Side-chain replacements in a nanobody directed at a chitin-binding domain protein

The starting design is a nanobody (VHH) modelled against a chitin-binding type-2 domain-containing protein from Thermomonosporaceae. All structures and outcomes below are predictions from a structural model, plausible but untested by experiment.

Target sequence: MHTTLSKLTATAAAAVALTSLYPAAAHAGQAVRSFVYKGQTCEDHSYDRTASYHCWAGPPDAQMYQTQARCSDGSYKHGNYEWYTSKYFSLVSCPPGTSVTWSRPEPQYD

Starting nanobody: QVQLVESGGGLVQAGGSLRLSCAASGSTIRDYPTGWYRQAPGKQRELVAAITRKGRTIYADSVKGRFTLSRDNAKNTVYLQMNSLKPEDTAVYYCNVQRKGTYWGQGTQVTVSS

Here is the predicted structure of the unmutated complex.
Amino acid sequence: MHTTLSKLTATAAAAVALTSLYPAAAHAGQAVRSFVYKGQTCEDHSYDRTASYHCWAGPPDAQMYQTQARCSDGSYKHGNYEWYTSKYFSLVSCPPGTSVTWSRPEPQYD
Amino acid sequence: QVQLVESGGGLVQAGGSLRLSCAASGSTIRDYPTGWYRQAPGKQRELVAAITRKGRTIYADSVKGRFTLSRDNAKNTVYLQMNSLKPEDTAVYYCNVQRKGTYWGQGTQVTVSS
């Protein structure tokens, strides 16, 4: 089945389960630190109502990642896709008047 | 050792279409991840569309359903078909290839007038 999991991982608005991700609110205003999640090596560059990640290493079966966030109004937002070799960040902003309650960089498995 | 040359940009009315080409030379881009980015003035360069190593295509939400990425390995060329163009699509479009590093073309301007 050639269409199954890639569509689910790229666009799903599913409820986000807290596993090994840093809470977005805990990273607001903090010094940038690297972390490992799902075989990715990343830095959290989140600020204000924007979830932002730069990942420069990923698992063997993914070449890209996408930042995903939950906002205080209950919405889920997906940011831009980025290659692990890119200097550009994957980021997404919650609507004005809301905040990021949780976010993660999600590997896009090939 | 890969050179990328974009073409096909231009001025088009909103609702129109353009097809961008990215011709590669120096080495094959077959089976290497490729993509298109765009950069509007004052904004960060953003990914528009990509093909991964195993052939998965990925599109930015803002262009999904309107843009189609394809690759012609015989011509060593990647295409971006852009339909239903909007003024917000105005940008310089760059292709890239992930082959022992990242190679960029010099870009092609797309301007969508209202």
């Amino acid at each position: 089945m050639h269409t199954t999991l890639s569509k689910l991982t790229a666009t799903a608005a599913a409820a986000v389960a807290l596993t090994s991700l840093y809470p977005a609110a805990a990273h607001a205003g903090q010094a940038v630190r690297s972390f490992v999640y799902k075989g990715q090596t990343c830095e959290d560059h989140s600020y204000d109502r924007t979830a932002s990640y730069h990942c420069w290493a990923g698992p063997p079966d993914a070449q890209m990642y996408q930042t995903q966030a939950r906002c205080s109004d209950g919405s889920y937002k997906h940011g831009n896709y980025e290659w692990y070799t890119s200097k550009y960040f994957s980021l997404v902003s919650c609507p004005p008047g809301t905040s990021v309650t949780w976010s993660r960089p999600e590997p896009q498995y090939d | 050792q890969v050179q990328l040359v974009e073409s096909g940009g231009g001025l088009v009315q909103a609702g129109g279409s353009l097809r961008l080409s990215c011709a590669a030379s120096g080495s094959t881009i077959r089976d290497y991840p490729t993509g298109w980015y765009r950069q509007a003035p004052g904004k960060q360069r953003e990914l528009v569309a990509a093909i991964t190593r195993k052939g998965r295509t990925i599109y930015a939400d803002s262009v999904k359903g309107r843009f189609t990425l394809s690759r012609d390995n015989a011509k060593n060329t990647v295409y971006l078909q852009m339909n239903s163009l909007k003024p917000e699509d105005t940008a310089v479009y760059y292709c890239n290839v992930q082959r022992k590093g990242t190679y960029w073309g010099q870009g092609t301007q797309v301007t969508v007038s209202s």

Numbering is sequential along each chain, without an antibody scheme. The nanobody sits mainly on target loops. Its P33, Y37, L47, A50 and Q98 surround target W83, while L47 and I58 rest against target M64 and Y81. Framework Q44, R45 and W104 meet target Y88. Hydrogen bonds run from Y37 to target E82, from Q98 to target T85, and from CDR2 to target Q63 and the terminal Q108, Y109 and D110. Each mutant is built on and compared with the reference, the best design so far. Replacements always concern the nanobody.

(1) With R53K/K54R/R56K, the binder is predicted to rank alongside the reference. In CDR2, K53 keeps the backbone hydrogen bond to target Q63, and R54 adds a salt bridge to target D61 and a backbone hydrogen bond to target D110. K56 still bonds to the backbone of target Y109 but trades Q108 for contact with D110, so gains and losses may cancel.

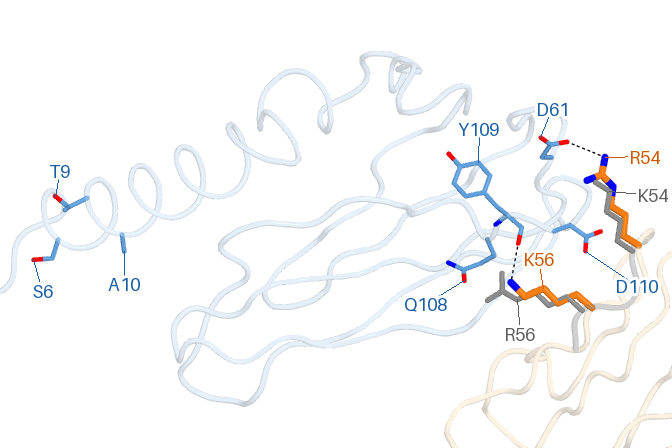
R56K and K54R near target D61, Q108, Y109 and D110, with old side chains gray, new ones orange and target residues blue. These views use one predicted model apiece and draw its polar contacts as dashes; the text counts only contacts that most of the models share.

(2) The predicted affinity of P33L/I58T falls steeply, and the model cannot place the mutant reliably. P33 in CDR1 lay against target W83, and I58 in CDR2 against target M64 and Y81. Leucine may crowd the tryptophan, or threonine may suit its site poorly; the two cannot be separated.

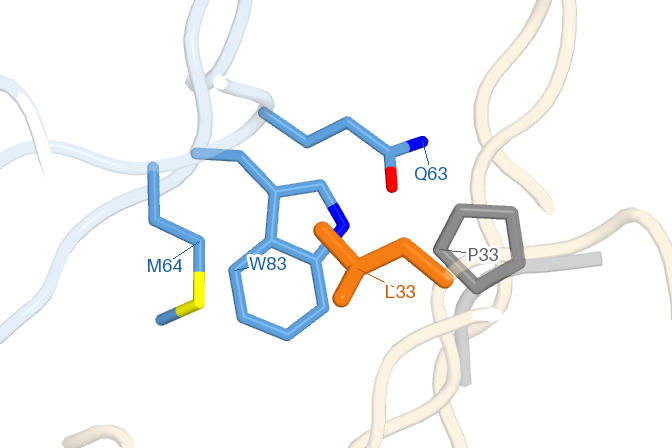
P33L beside target Q63, M64 and W83.

(3) P33V/R56S is expected to bind far less tightly than the reference, again without a dependable pose. Valine puts a branched side chain where proline met target W83, and serine is probably too short to reproduce the bonds from R56 to target Q108 and Y109.

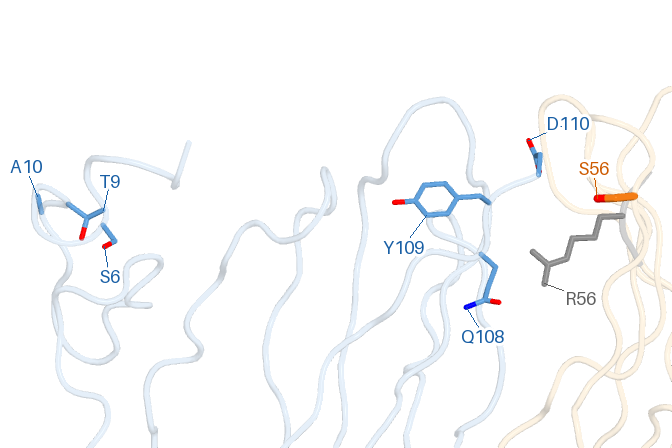
R56S near target Q108, Y109 and D110.

(4) With A50P/T52W/N96V, the binder is predicted to rank far below the reference, and its placement is uncertain. A50 fitted against target M64 and W83, T52 hydrogen-bonded to target D110, and N96 in CDR3 only grazed W83. Proline could distort the strand, while tryptophan replaces a small hydroxyl-bearing side chain with a bulky ring.

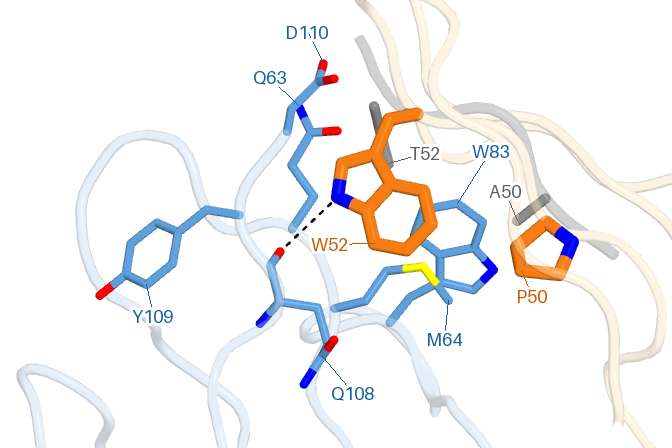
T52W and A50P among target Q63, M64, W83 and D110.

(5) The computed affinity of T34K/R56H/I58L is essentially maintained. H56 hydrogen-bonds to target D110 in place of Q108 and Y109, suggesting that another donor can substitute for arginine. L58 covers target M64 and Y81 as isoleucine did, and position 34 stays peripheral, although nanobody L47 loses contact with target W83.

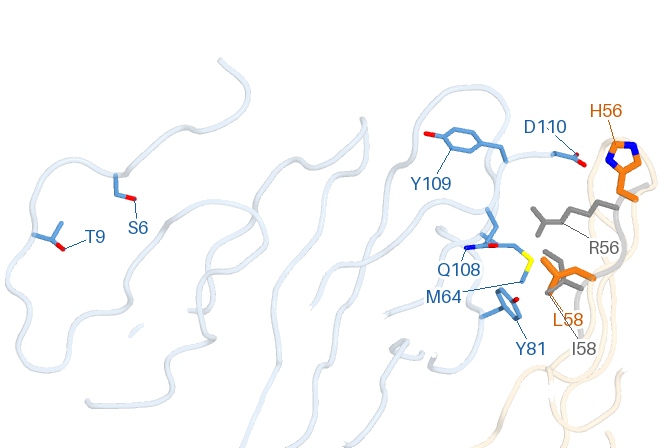
R56H and I58L near target M64, Y81, Q108 and D110.

(6) T28D/T34M/K54R is expected to bind about as tightly as the reference. In CDR1, position 28 remains clear of the target and position 34 only brushes target W83. R54 gains a backbone hydrogen bond to target D110, with no evident net benefit.

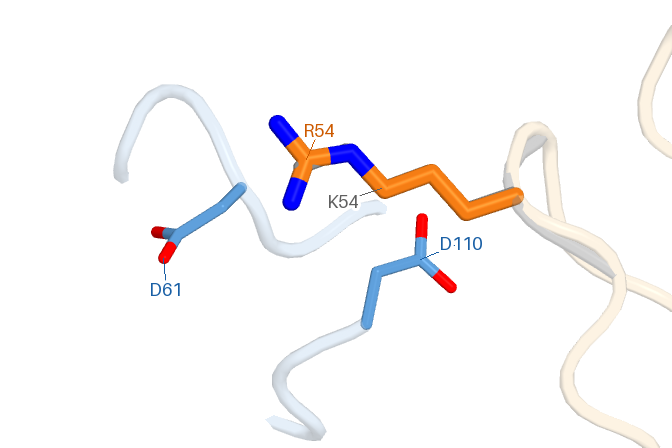
K54R near target D61 and D110, with the reference superimposed on the mutant's pose.

(7) With K54R/I58N, the binder is predicted to rank far above the reference, and both replacements are carried forward. R54 again bonds to target D110 through the backbone, and N58 still lies against target M64 and Y81. Nanobody T52 now reaches M64 and nanobody D61 hydrogen-bonds to target H78, while L47 releases M64 and W83, and Y37 releases W83. Since K54R brought no gain in mutants 1 and 6, asparagine is the likelier cause, perhaps by letting CDR2 settle differently.

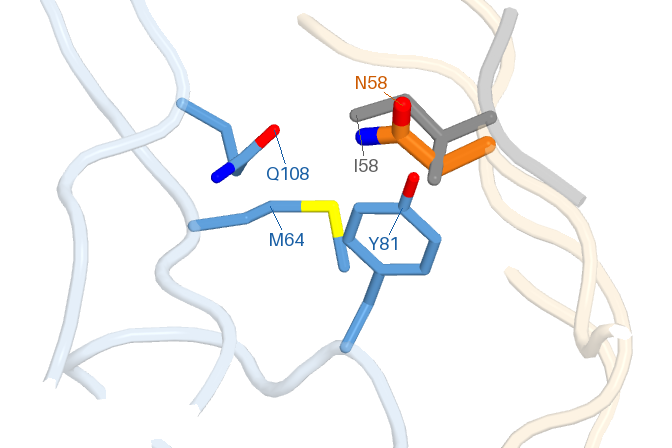
I58N beside target M64, Y81 and Q108.

(8) The predicted affinity of R53H/N58W/Y59I drops sharply, and no trustworthy pose emerges. R53 had engaged target Q63, whereas Y59 only skimmed target Y81. Tryptophan may be too large for the site that N58 occupied against target M64 and Y81, though either companion could contribute.

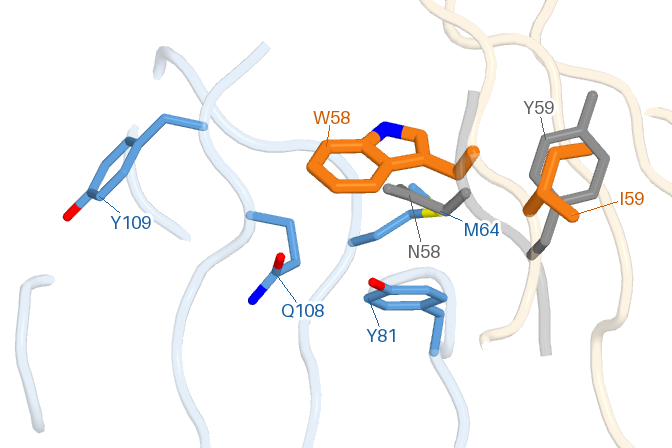
N58W and Y59I near target M64, Y81, Q108 and Y109.

(9) P33G/R54K/N58L is expected to bind more tightly than the reference and takes its place. G33 touches target Q63 and W83 only lightly, K54 keeps contact with target D110 without the backbone bond, and L58 covers target M64 and Y81. Nanobody Y37 regains W83 and L47 regains M64, while the T52 contact with M64 and the bond to target H78 disappear. Lysine restores the starting residue and leucine gave no gain in mutant 5, so the benefit may come from glycine leaving room for W83.

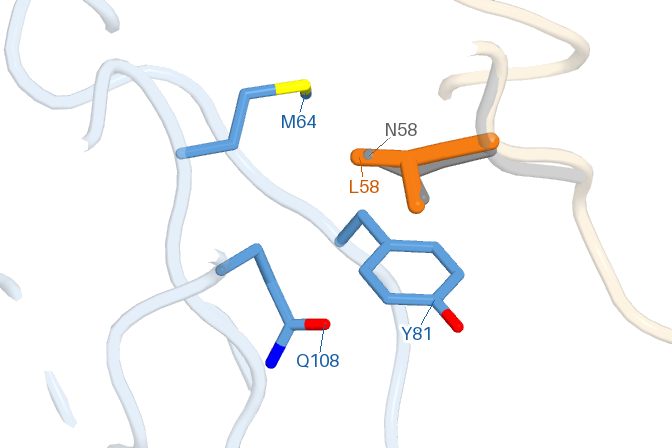
N58L beside target M64, Y81 and Q108.

(10) With A50R/R99M, the binder is predicted to rank far below the reference. R50 retains contact with target M64 and W83 and bonds to target Q63, but the nanobody shifts. Its Y37 abandons target E82 and exchanges packing against W83 for a hydrogen bond, while R53 forms a salt bridge with target D110. R99 had only grazed target T85, and M99 has no lasting contact, so bulk at position 50 is the likelier problem.

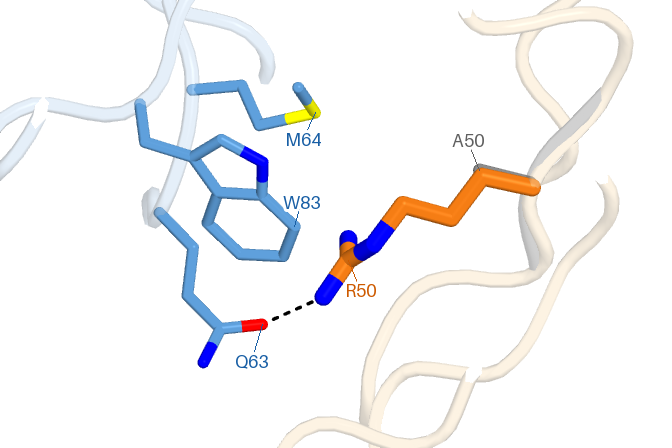
A50R near target Q63, M64 and W83, with the reference superimposed on the mutant's pose.

(11) The computed affinity of R56G/Q98K decreases greatly. Glycine gives up the bonds from R56 to target Q108 and Y109. In CDR3, K98 still leans on target W83 but lacks the glutamine's hydrogen bond to target T85. Polar anchors thus vanish on both sides of the interface, and either loss may matter.

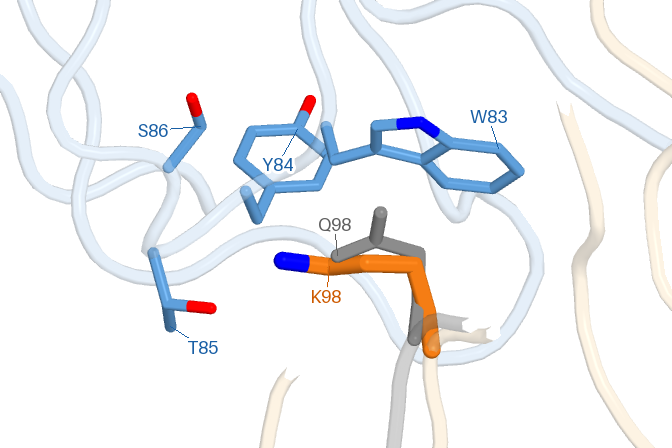
Q98K beside target W83, Y84, T85 and S86.

(12) L58I/T102A is expected to bind less tightly than the reference. I58 meets target M64 and Y81 as leucine did, but nanobody L47 loses M64. In CDR3, alanine removes the faint contact of T102 with target T85 and S86. These small differences do not clearly explain the decline.

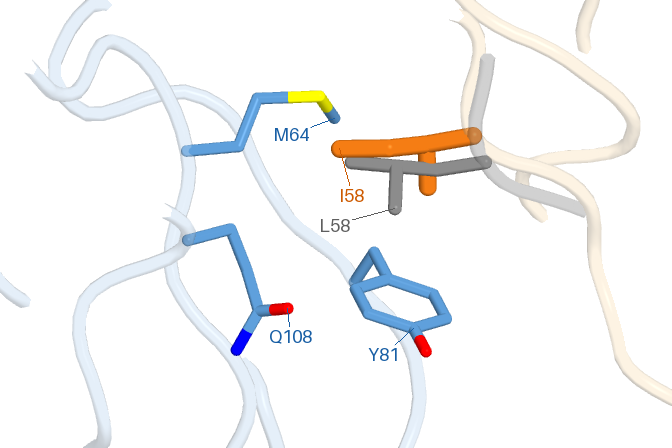
L58I beside target M64, Y81 and Q108.

(13) With T34L/K54Q/N96Y, the binder is predicted to rank far below the reference. L34 stays marginal, and Q54 still touches target D110 but has no positive charge to complement it. Y96 presses against target W83 and hydrogen-bonds to it, yet nanobody L47 loses target Y81 and T52 loses its packing with D110. The added ring may displace the binder, the lost charge may weaken it, or both.

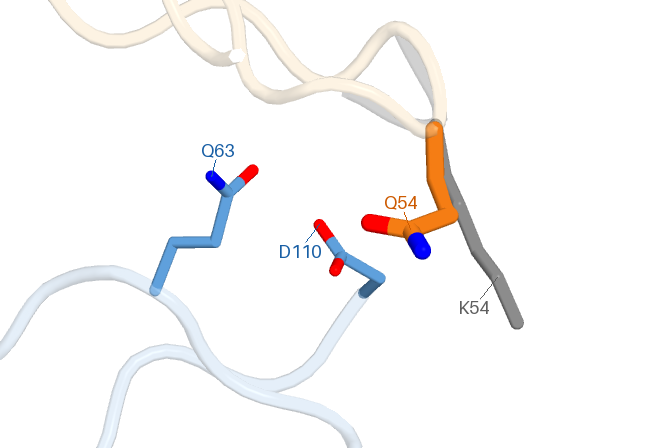
K54Q near target Q63 and D110.

(14) The predicted affinity of L58N/K100G increases, and this mutant becomes the reference. N58 remains against target M64 and Y81 and, as in mutant 7, nanobody T52 gains M64 while L47 loses it. G100 in CDR3 brushes target T85, whereas lysine had no persistent contact. The recurring rearrangement points to asparagine, although a more flexible CDR3 could also help.

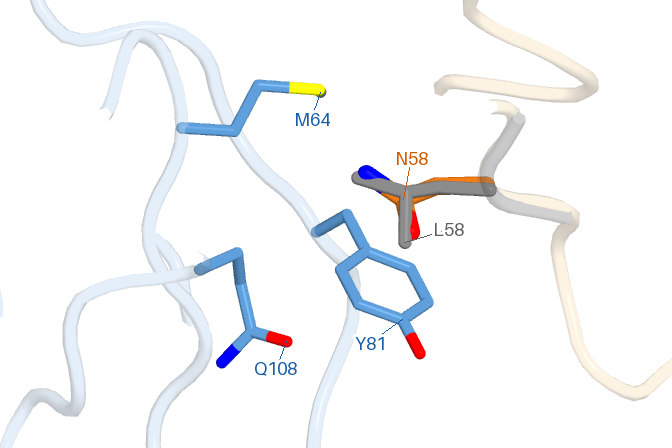
L58N beside target M64, Y81 and Q108.

(15) G33F/G100L/G101L is expected to bind far less tightly than the reference, and the model finds no convincing placement. G33 lay close to target Q63 and W83, and G100 and G101 to target T85. Large side chains may not fit these spaces, or the loops may need the backbone freedom of glycine.

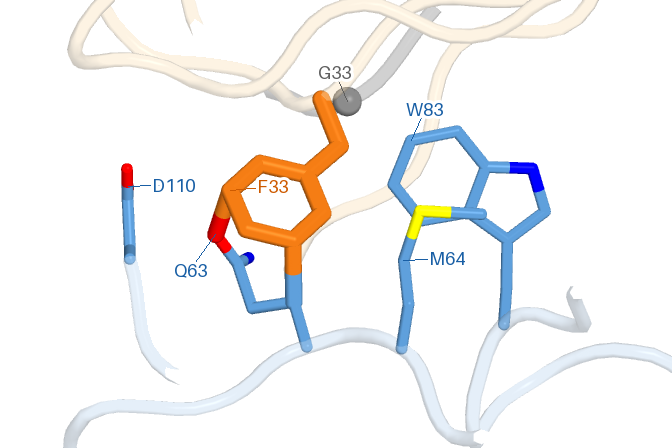
G33F among target Q63, M64, W83 and D110.

(16) With R53W/Y59L, the binder is predicted to rank below the reference. W53 preserves both the backbone bond and the packing with target Q63, and L59 skims target Y81 as tyrosine did. The contacts offer no explanation, though losing a positive charge near an acidic target surface might contribute.

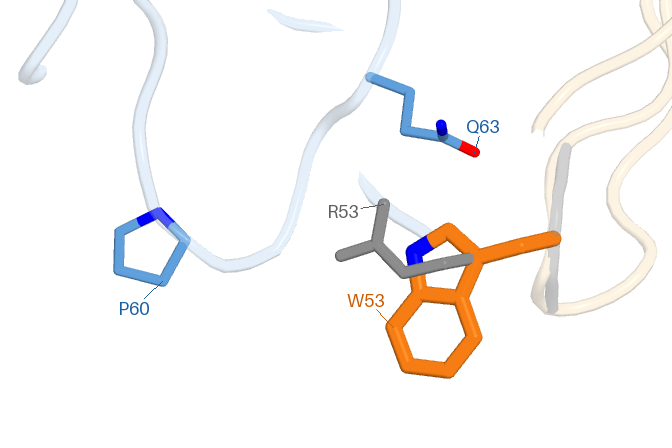
R53W beside target P60 and Q63.

(17) The computed affinity of R56S/Y59R decreases. S56 finds a hydrogen bond to target D110 but surrenders the arginine's bonds to target Q108 and Y109 and its packing against Q108. Histidine was tolerated with a similar change of partner in mutant 5, so serine may cover too little surface. R59 stays at the margin of target Y81 but could share the responsibility.

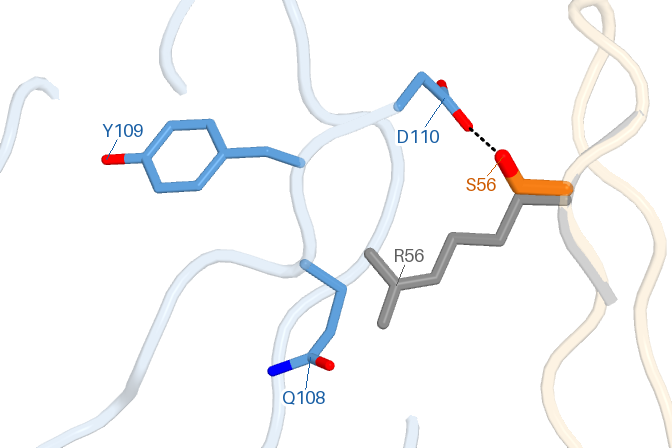
R56S near target Q108, Y109 and D110.

(18) Y59V/Q98L/T102F is expected to bind less tightly than the reference. V59 remains peripheral to target Y81, and F102 adds packing against target W83 and S86. L98 keeps contact with W83 but cannot hydrogen-bond to target T85. As in mutant 11, losing that bond accompanies a decline, which the extra hydrophobic contact apparently fails to offset.

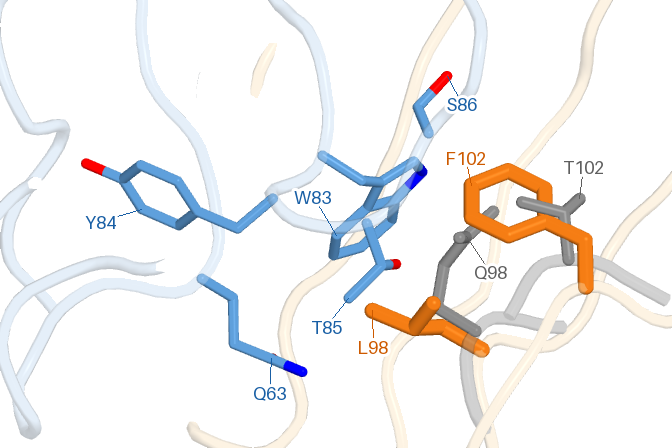
Q98L and T102F near target W83, T85 and S86.

The best design overall is mutant 14, which differs from the start by P33G/I58N/K100G. It is predicted to bind far better than the starting nanobody, and its interface is modelled with confidence.

Final nanobody: QVQLVESGGGLVQAGGSLRLSCAASGSTIRDYGTGWYRQAPGKQRELVAAITRKGRTNYADSVKGRFTLSRDNAKNTVYLQMNSLKPEDTAVYYCNVQRGGTYWGQGTQVTVSS

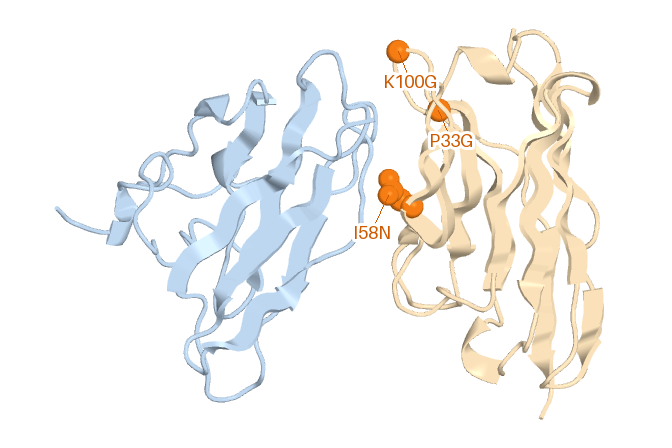
The whole final complex, with the target pale blue, the nanobody pale orange and the side chains that differ from the start as orange spheres.

For this target, the predictions favor a close, uncrowded fit around its W83 and M64, bordered by hydrogen bonds. Nanobody Y37 supplies an aromatic ring against target W83 and Y88 and a bond to E82, with R45 and W104 also meeting Y88. Small residues are preferred at nanobody positions 33, 50 and 52: glycine, alanine and a threonine that bonds to target D110. Compact asparagine at 58 suits target M64 and Y81, and glutamine at 98 both contacts W83 and bonds to T85. Nanobody D61 adds a bond to target H78. Toward target Q63 and the acidic terminus, the predictions favor basic residues at 53 and 54 and a sizeable hydrogen-bond donor, such as arginine, at 56.

The predictions disfavor added bulk at nanobody positions 33, 50, 52 and 96, tryptophan at 58, serine or glycine at 56, leucines at 100 and 101, and the loss of Q98. Every mutant replacing Y59 also fares worse, despite that residue's slight contact. Because the replacements come in groups, each preference is an inference, and new contacts alone do not ensure a better predicted binder.